The target is a type II toxin-antitoxin system VapC family toxin from a Planctomycetaceae bacterium.

Target sequence: MSGSPPVGDPGAHVTPSAPSAPSALPQILVPDACMGVKWFVPETDAADARRLLAPRFSLHVPTSFFTESASVLQRKVAVDGTLSEADGLAAFQLLRTVPVTVHPTTPLLEAASRIGVRYRRPVYDSLYLVLASSLGGRVVTADKRLYHGAHGGPLDFLVLWVTDPL

Starting nanobody (VHH), numbered sequentially along the chain: QVQLQESGGGLVQAGGSLRLSCAAAGRTDGIFFMGWFRQAPGKEREFVGTMLLEGGRTYYADSVKGRFIISRDNAKNTVYLQMNSLKPEDTAVYYCAAVPDTITSRRYRFYWGQGTQVTVSS

Here is the predicted structure of the unmutated complex.
Amino acid sequence: MSGSPPVGDPGAHVTPSAPSAPSALPQILVPDACMGVKWFVPETDAADARRLLAPRFSLHVPTSFFTESASVLQRKVAVDGTLSEADGLAAFQLLRTVPVTVHPTTPLLEAASRIGVRYRRPVYDSLYLVLASSLGGRVVTADKRLYHGAHGGPLDFLVLWVTDPL
Amino acid sequence: QVQLQESGGGLVQAGGSLRLSCAAAGRTDGIFFMGWFRQAPGKEREFVGTMLLEGGRTYYADSVKGRFIISRDNAKNTVYLQMNSLKPEDTAVYYCAAVPDTITSRRYRFYWGQGTQVTVSS
Repeated sequence: MSGSPPVGDPGAHVTPSAPSAPSALPQILVPDACMGVKWFVPETDAADARRLLAPRFSLHVPTSFFTESASVLQRKVAVDGTLSEADGLAAFQLLRTVPVTVHPTTPLLEAASRIGVRYRRPVYDSLYLVLASSLGGRVVTADKRLYHGAHGGPLDFLVLWVTDPL
Repeated sequence: QVQLQESGGGLVQAGGSLRLSCAAAGRTDGIFFMGWFRQAPGKEREFVGTMLLEGGRTYYADSVKGRFIISRDNAKNTVYLQMNSLKPEDTAVYYCAAVPDTITSRRYRFYWGQGTQVTVSS
């Protein structure tokens, strides 16, 4: 709990512009909505999901990620009863603050539809896969349907499970 | 159970600074993050900023970036909100929030303080 944070968030100090050491190319990850919710709701595998918040990752999502995340939180509040309305709203507000690169969904839809037909995958799942493929990155998911739909088949190289080594 | 106690609120002139504190007591091991929300009269409670306690990464609402700074004192289980360049629009009741690690529970909850008033005069 106490770990001293590195000066990755330079509050009162101006950081020199020169990088201290070159790093490998930023690792591009495409979290799905269940991962985003786990960042701020302390459920199963939440600690593993929070690894994606490390600065060495470049996080990318389709616009629909936010609609799906709101839906996941609404279900926890209104259907499952595992989260209060106030806490669900707070979690969504927190999720919107994470620095992610948002990609419009519309340009991805034709490719997502083709992938969905060819591999018999839902379009929502296929949007994440298409985005990851286009960026040279990987989807990270805790959704068994999305993971097992790709893992072990032609799309295996595009997915990571929430607990996989990053 | 986690108990949160805010302090440091008050009246301050525009352009001034104020530091809020949030001390956590009780079962504080395993807290994921501590952060700040605020509620102005007639408005919904809104996010201000948070610190992920493991690693110390901070996130801020756009309206406060560059002006507010979250820090912590590990020895005291205390998180601070340093508010600089205050504006009348920052006037609100400020609430501390924490989310503990309760993975074995089917019910998840944030813990909230009682709030501290910050008033920024012209």

All structures and effects come from computational prediction and scoring of the interface, and none has been confirmed by experiment.

## Mutant 1: F110N

The swap F110N replaces a CDR3 phenylalanine that lies against target Asp87, Ala90, Ala91 and Leu94 and hydrogen bonds to Asp87 through its backbone. Predicted binding is much weaker, so the starting design remains the current lead. The mutant cannot be placed reliably on the target, which leaves its contacts unknown. A small polar amide is probably a poor substitute for a ring covering a largely nonpolar helix face.

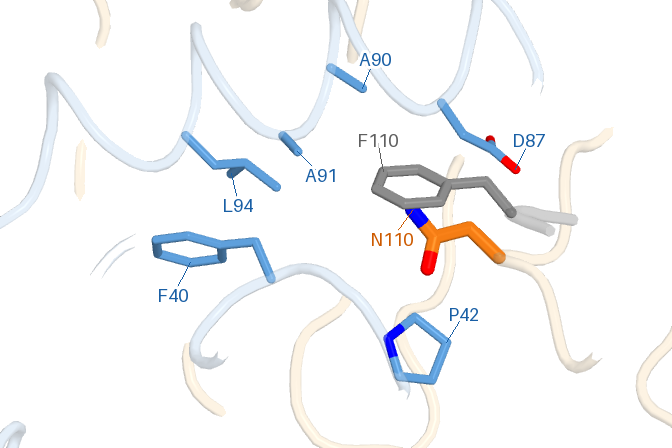
The F110N site, with the old side chain in gray, the new one in orange, and target Phe40, Pro42, Asp87, Ala90, Ala91 and Leu94 in blue. Dashes in these pictures mark polar contacts in a single prediction; the description keeps to bonds found in a majority of the models.

## Mutant 2: T58Y

T58Y enlarges Thr58 in CDR2, which has no consistent contact with the target. The modelled interaction is about as strong as before, and the swap is not kept. Tyr58 also finds no lasting partner, while binder Arg57 loses its packing against target Pro55. Position 58 appears to contribute little with either side chain.

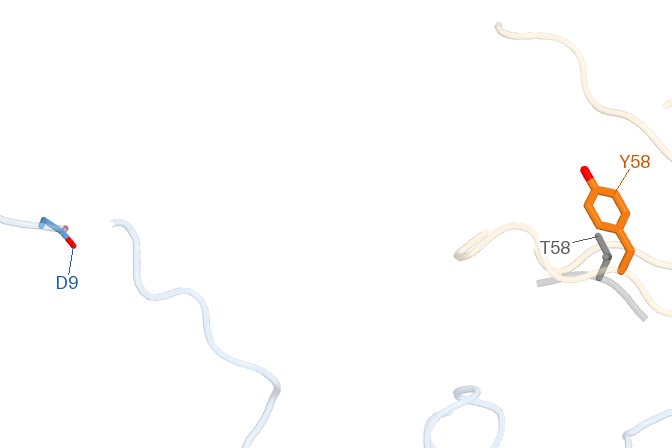
The T58Y site, shown with target Asp9.

## Mutant 3: F110A

F110A reduces to a methyl group the binder side chain that covers target Asp87, Ala90, Ala91 and Leu94. The mutant is far inferior by the score and is set aside. No dependable binding arrangement emerges. Alanine adds no polar group, so the result suggests that losing the ring is damaging in itself.

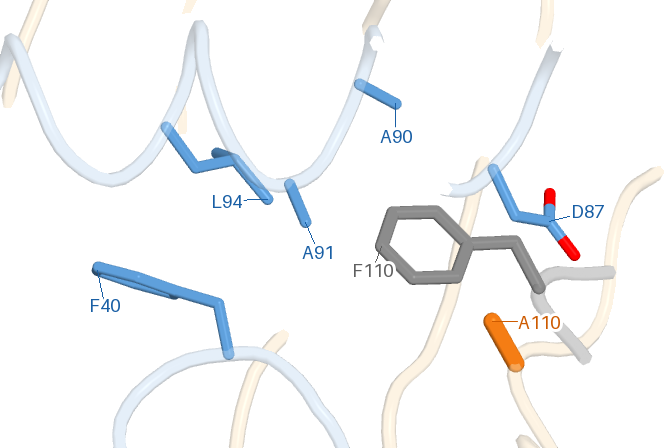
F110A beside target Phe40, Asp87, Ala90, Ala91 and Leu94.

## Mutant 4: F110V

F110V puts a branched aliphatic residue in place of the same ring, which rests on the target helix from Asp87 to Leu94. The swap is predicted to impair binding severely, and Phe110 stays. The position of the nanobody is again uncertain. Hydrophobicity alone seems insufficient, probably because valine lacks the reach and flat surface of an aromatic ring.

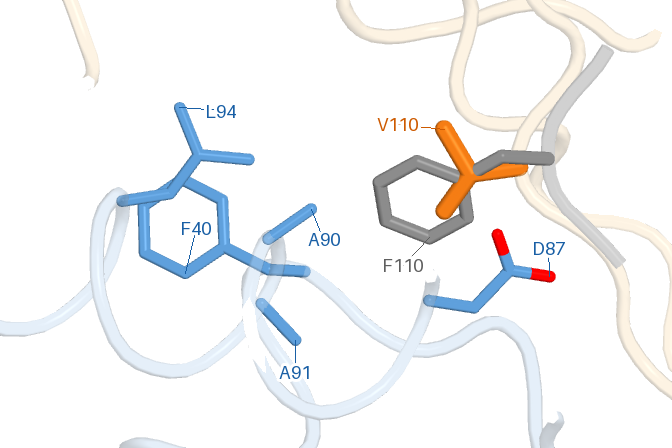
F110V with target Phe40, Asp87, Ala90, Ala91 and Leu94.

## Mutant 5: R107V

R107V removes a positive charge from CDR3, where Arg107 only grazes target Gly81 and Thr82. Predicted binding is essentially unchanged, and the current lead keeps its arginine. Val107 makes the same marginal contacts, which suggests that this target loop depends little on the length or charge of residue 107.

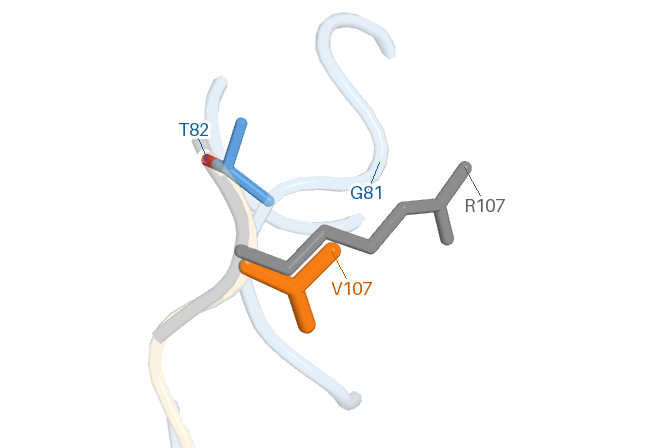
R107V near target Gly81 and Thr82.

## Mutant 6: G56F

G56F adds an aromatic ring at Gly56, a CDR2 residue without a regular partner on the target. The mutant is level with the current lead by the score and is not adopted. Phe56 forms no persistent contact either, although binder Tyr108 gains packing against target Leu83. The added bulk presumably offers little because it does not settle on a target surface.

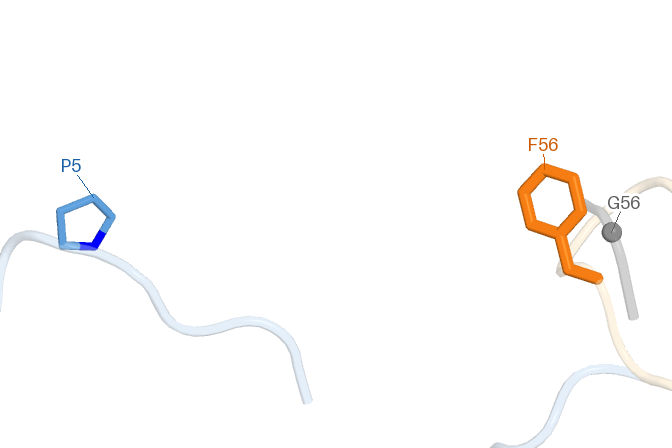
The G56F site, shown with target Pro5.

## Mutant 7: F33M

F33M changes a CDR1 phenylalanine that sits against target Phe40 and Leu94. The modelled interface improves, and this mutant becomes the current lead.

Met33 retains both partners. In CDR3, Pro100 takes over from Val99 in packing against target Pro42 and forms a backbone hydrogen bond to target Arg50. The flexible methionine may preserve the hydrophobic contact while letting the neighboring loop settle more favorably.

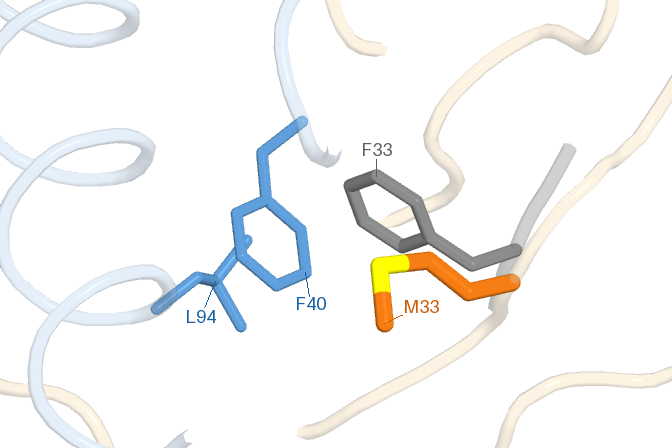
F33M with target Phe40 and Leu94.

## Mutant 8: R57W

R57W alters CDR2 at Arg57, which hydrogen bonds to the backbone of target Leu53 and leans on Pro55. The modelled interaction gets much weaker, so the current lead still carries F33M alone. Trp57 keeps the Pro55 contact but loses the hydrogen bond. A long, flexible donor probably reaches the Leu53 carbonyl in a way that the rigid indole cannot.

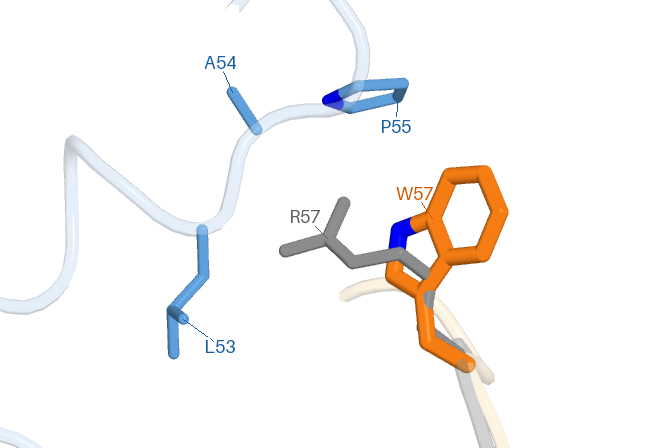
R57W beside target Leu53, Ala54 and Pro55.

## Mutant 9: F110T

F110T, made in the Met33 background, replaces the binder ring that contacts target Asp87, Ala90, Ala91 and Leu94. The modelled interface deteriorates sharply, and the swap is discarded. The prediction gives no trustworthy placement for this mutant. Threonine resembles valine in shape, and the two results together imply that a short branched side chain cannot fill this site, whether polar or not.

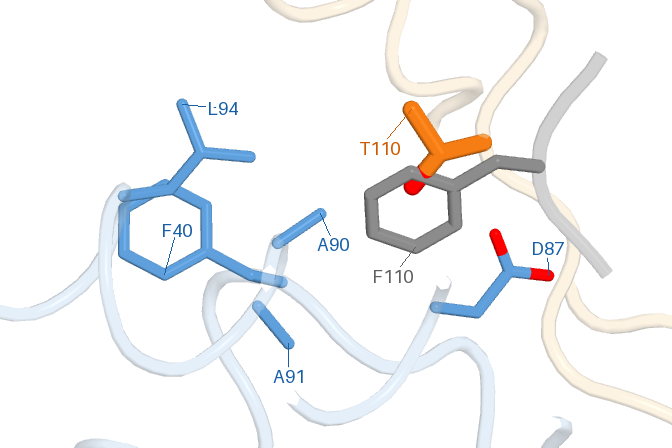
F110T among target Phe40, Asp87, Ala90, Ala91 and Leu94.

## Mutant 10: R109N

R109N shortens and neutralizes Arg109 in CDR3, which makes only glancing contact with target Asp87. Predicted binding is weaker, and Arg109 is retained. Asn109 brushes Asp87 in much the same way, so the contacts do not explain the difference. One possibility is the loss of longer-range attraction between the arginine and the aspartate.

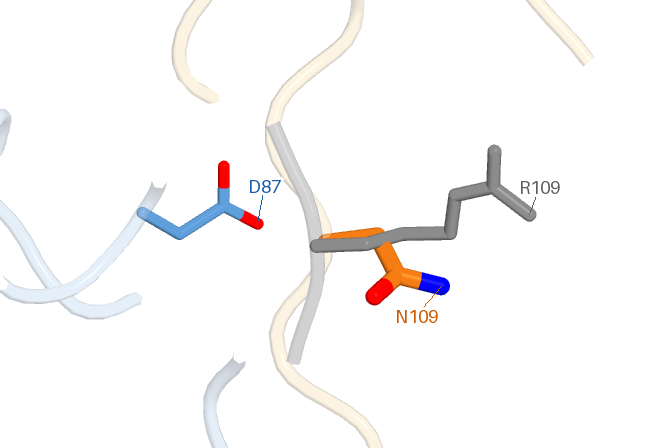
R109N near target Asp87.

## Mutant 11: F110Y

F110Y adds a hydroxyl to binder Phe110, which packs against target Asp87, Ala90, Ala91 and Leu94 and has a backbone hydrogen bond to Asp87. The swap is predicted to improve binding, making F33M+F110Y the current lead.

Tyr110 preserves all of these contacts and adds a hydrogen bond to the backbone of target Phe40. Binder Phe32 also comes to rest against Phe40. Unlike the smaller replacements, tyrosine keeps the aromatic cover over the helix, and its hydroxyl probably helps by tying that anchor to a second part of the target.

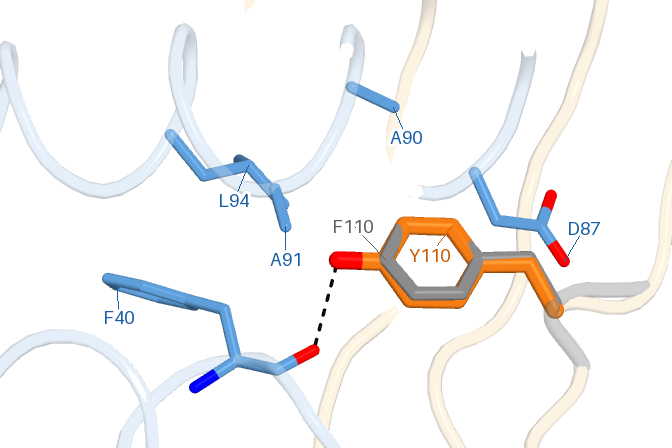
F110Y with target Phe40, Asp87, Ala90, Ala91 and Leu94.

## Mutant 12: I103P

I103P places a proline in CDR3 at Ile103, which in the current lead shares a main-chain hydrogen bond with target Pro42. The modelled interface neither improves nor deteriorates appreciably, and the swap is not carried forward. Proline has no amide hydrogen to donate, and Pro103 instead packs against target Pro42 and Glu43. Binder Asp101 also gains a salt bridge with target Arg50. These gains may roughly offset the lost bond.

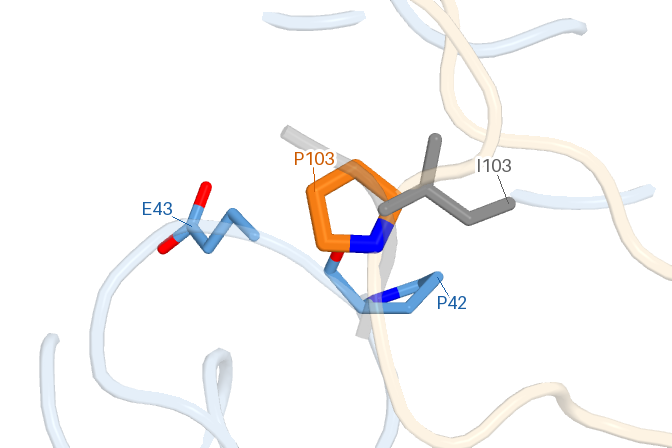
I103P beside target Pro42 and Glu43.

## Mutant 13: Y108W

Y108W enlarges a CDR3 tyrosine that spans two target loops, touching Val41, Pro42 and Glu43 in one and Thr82 in the other. Tyr108 also pairs with Thr82 through a backbone hydrogen bond. The mutant is inferior by the score and is dropped.

Trp108 holds on to Val41 and Pro42 but loses Glu43 and both interactions with Thr82, while binder Ile103 gains packing against Pro42. The larger indole probably cannot fit without disturbing the link between the loops.

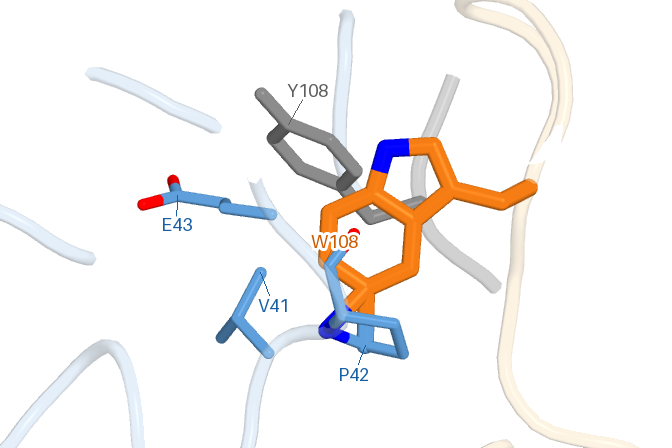
Y108W, with the previous binder overlaid on the new pose, beside target Val41, Pro42 and Glu43.

## Mutant 14: T102I

T102I makes a CDR3 threonine larger and nonpolar. Thr102 has only faint contact with target Pro42, Glu43, Ala46, Ala47 and Arg50. Predicted binding is far weaker, and the current lead is unchanged.

Ile102 has no stable target contact, and binder Pro100 no longer packs against target Pro42. These modest changes only partly explain so large an effect. The size or hydroxyl of threonine may support the shape of CDR3.

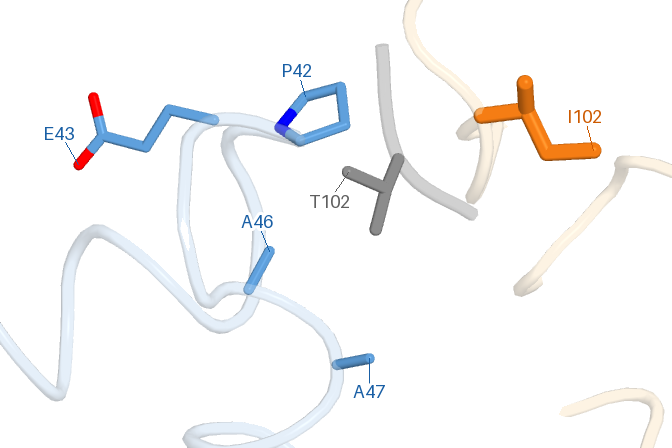
T102I near target Pro42, Glu43, Ala46 and Ala47.

## Mutant 15: T50R

T50R introduces a long, charged side chain in CDR2, where Thr50 lies against target Leu94. The modelled interaction gets stronger, and the swap joins the current lead.

Binder Arg50 keeps the Leu94 contact and hydrogen bonds to both the backbone and the side chain of target Thr97. Packing shifts around it: binder Phe32 gains target Leu53, binder Tyr59 moves from target Pro99 to Thr97, and binder Val99 replaces Met33 against target Phe40. A backbone hydrogen bond from binder Phe47 to target Gln93 is lost. Arginine likely suits the site because its aliphatic stem covers the leucine while its polar tip reaches Thr97.

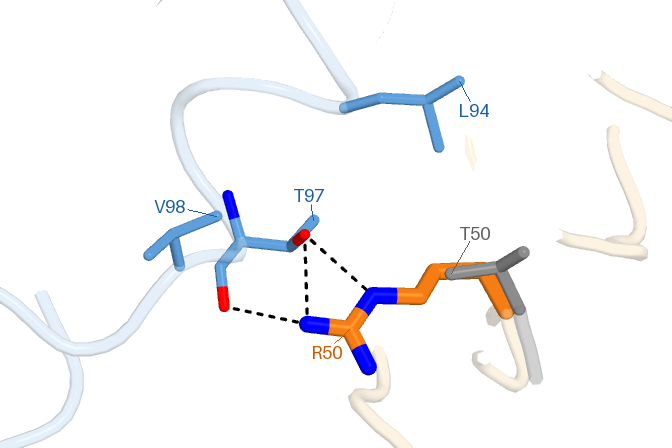
T50R with target Leu94, Thr97 and Val98.

## The resulting design

The best design overall is F33M+T50R+F110Y. It is far superior to the starting nanobody by the score, and its interface is predicted with confidence.

Final sequence: QVQLQESGGGLVQAGGSLRLSCAAAGRTDGIFMMGWFRQAPGKEREFVGRMLLEGGRTYYADSVKGRFIISRDNAKNTVYLQMNSLKPEDTAVYYCAAVPDTITSRRYRYYWGQGTQVTVSS

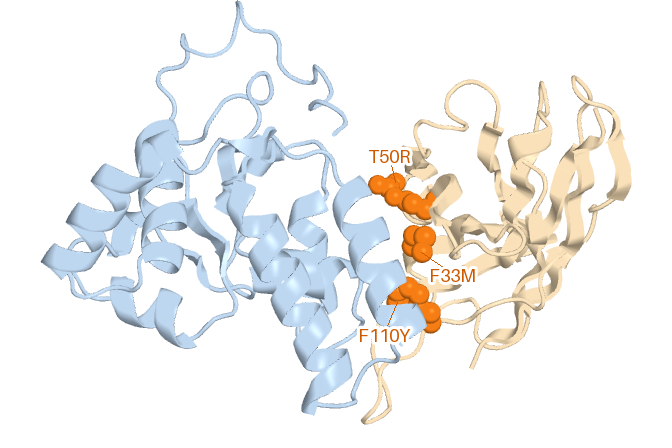
The final complex, with the target in pale blue, the binder in pale orange and the side chains changed by F33M+T50R+F110Y as orange spheres.

## What the predictions favor

The predictions favor a binder that covers the nonpolar helix face around target Ala90, Ala91 and Leu94 and places hydrogen bonds at its edges. Binder position 110 needs an aromatic ring, preferably tyrosine, which also reaches the backbone of target Phe40. Framework Phe37, Phe47 and Trp112 help cover this helix, although no swap tests them, and flexible methionine is preferred to phenylalanine at binder position 33.

Long hydrogen bond donors suit the edges, with binder Arg50 reaching target Thr97 and binder Arg57 reaching the backbone of target Leu53. In CDR3, the predictions favor Tyr108 as the bridge between the target loops bearing Pro42 and Thr82. They also favor keeping binder Thr102 and Arg109, despite their sparse contacts.

The binder changes to avoid are small side chains at 110, tryptophan at 57 or 108, isoleucine at 102 and asparagine at 109. The aromatic residues tried at 56 and 58, valine at 107 and proline at 103 bring no predicted gain.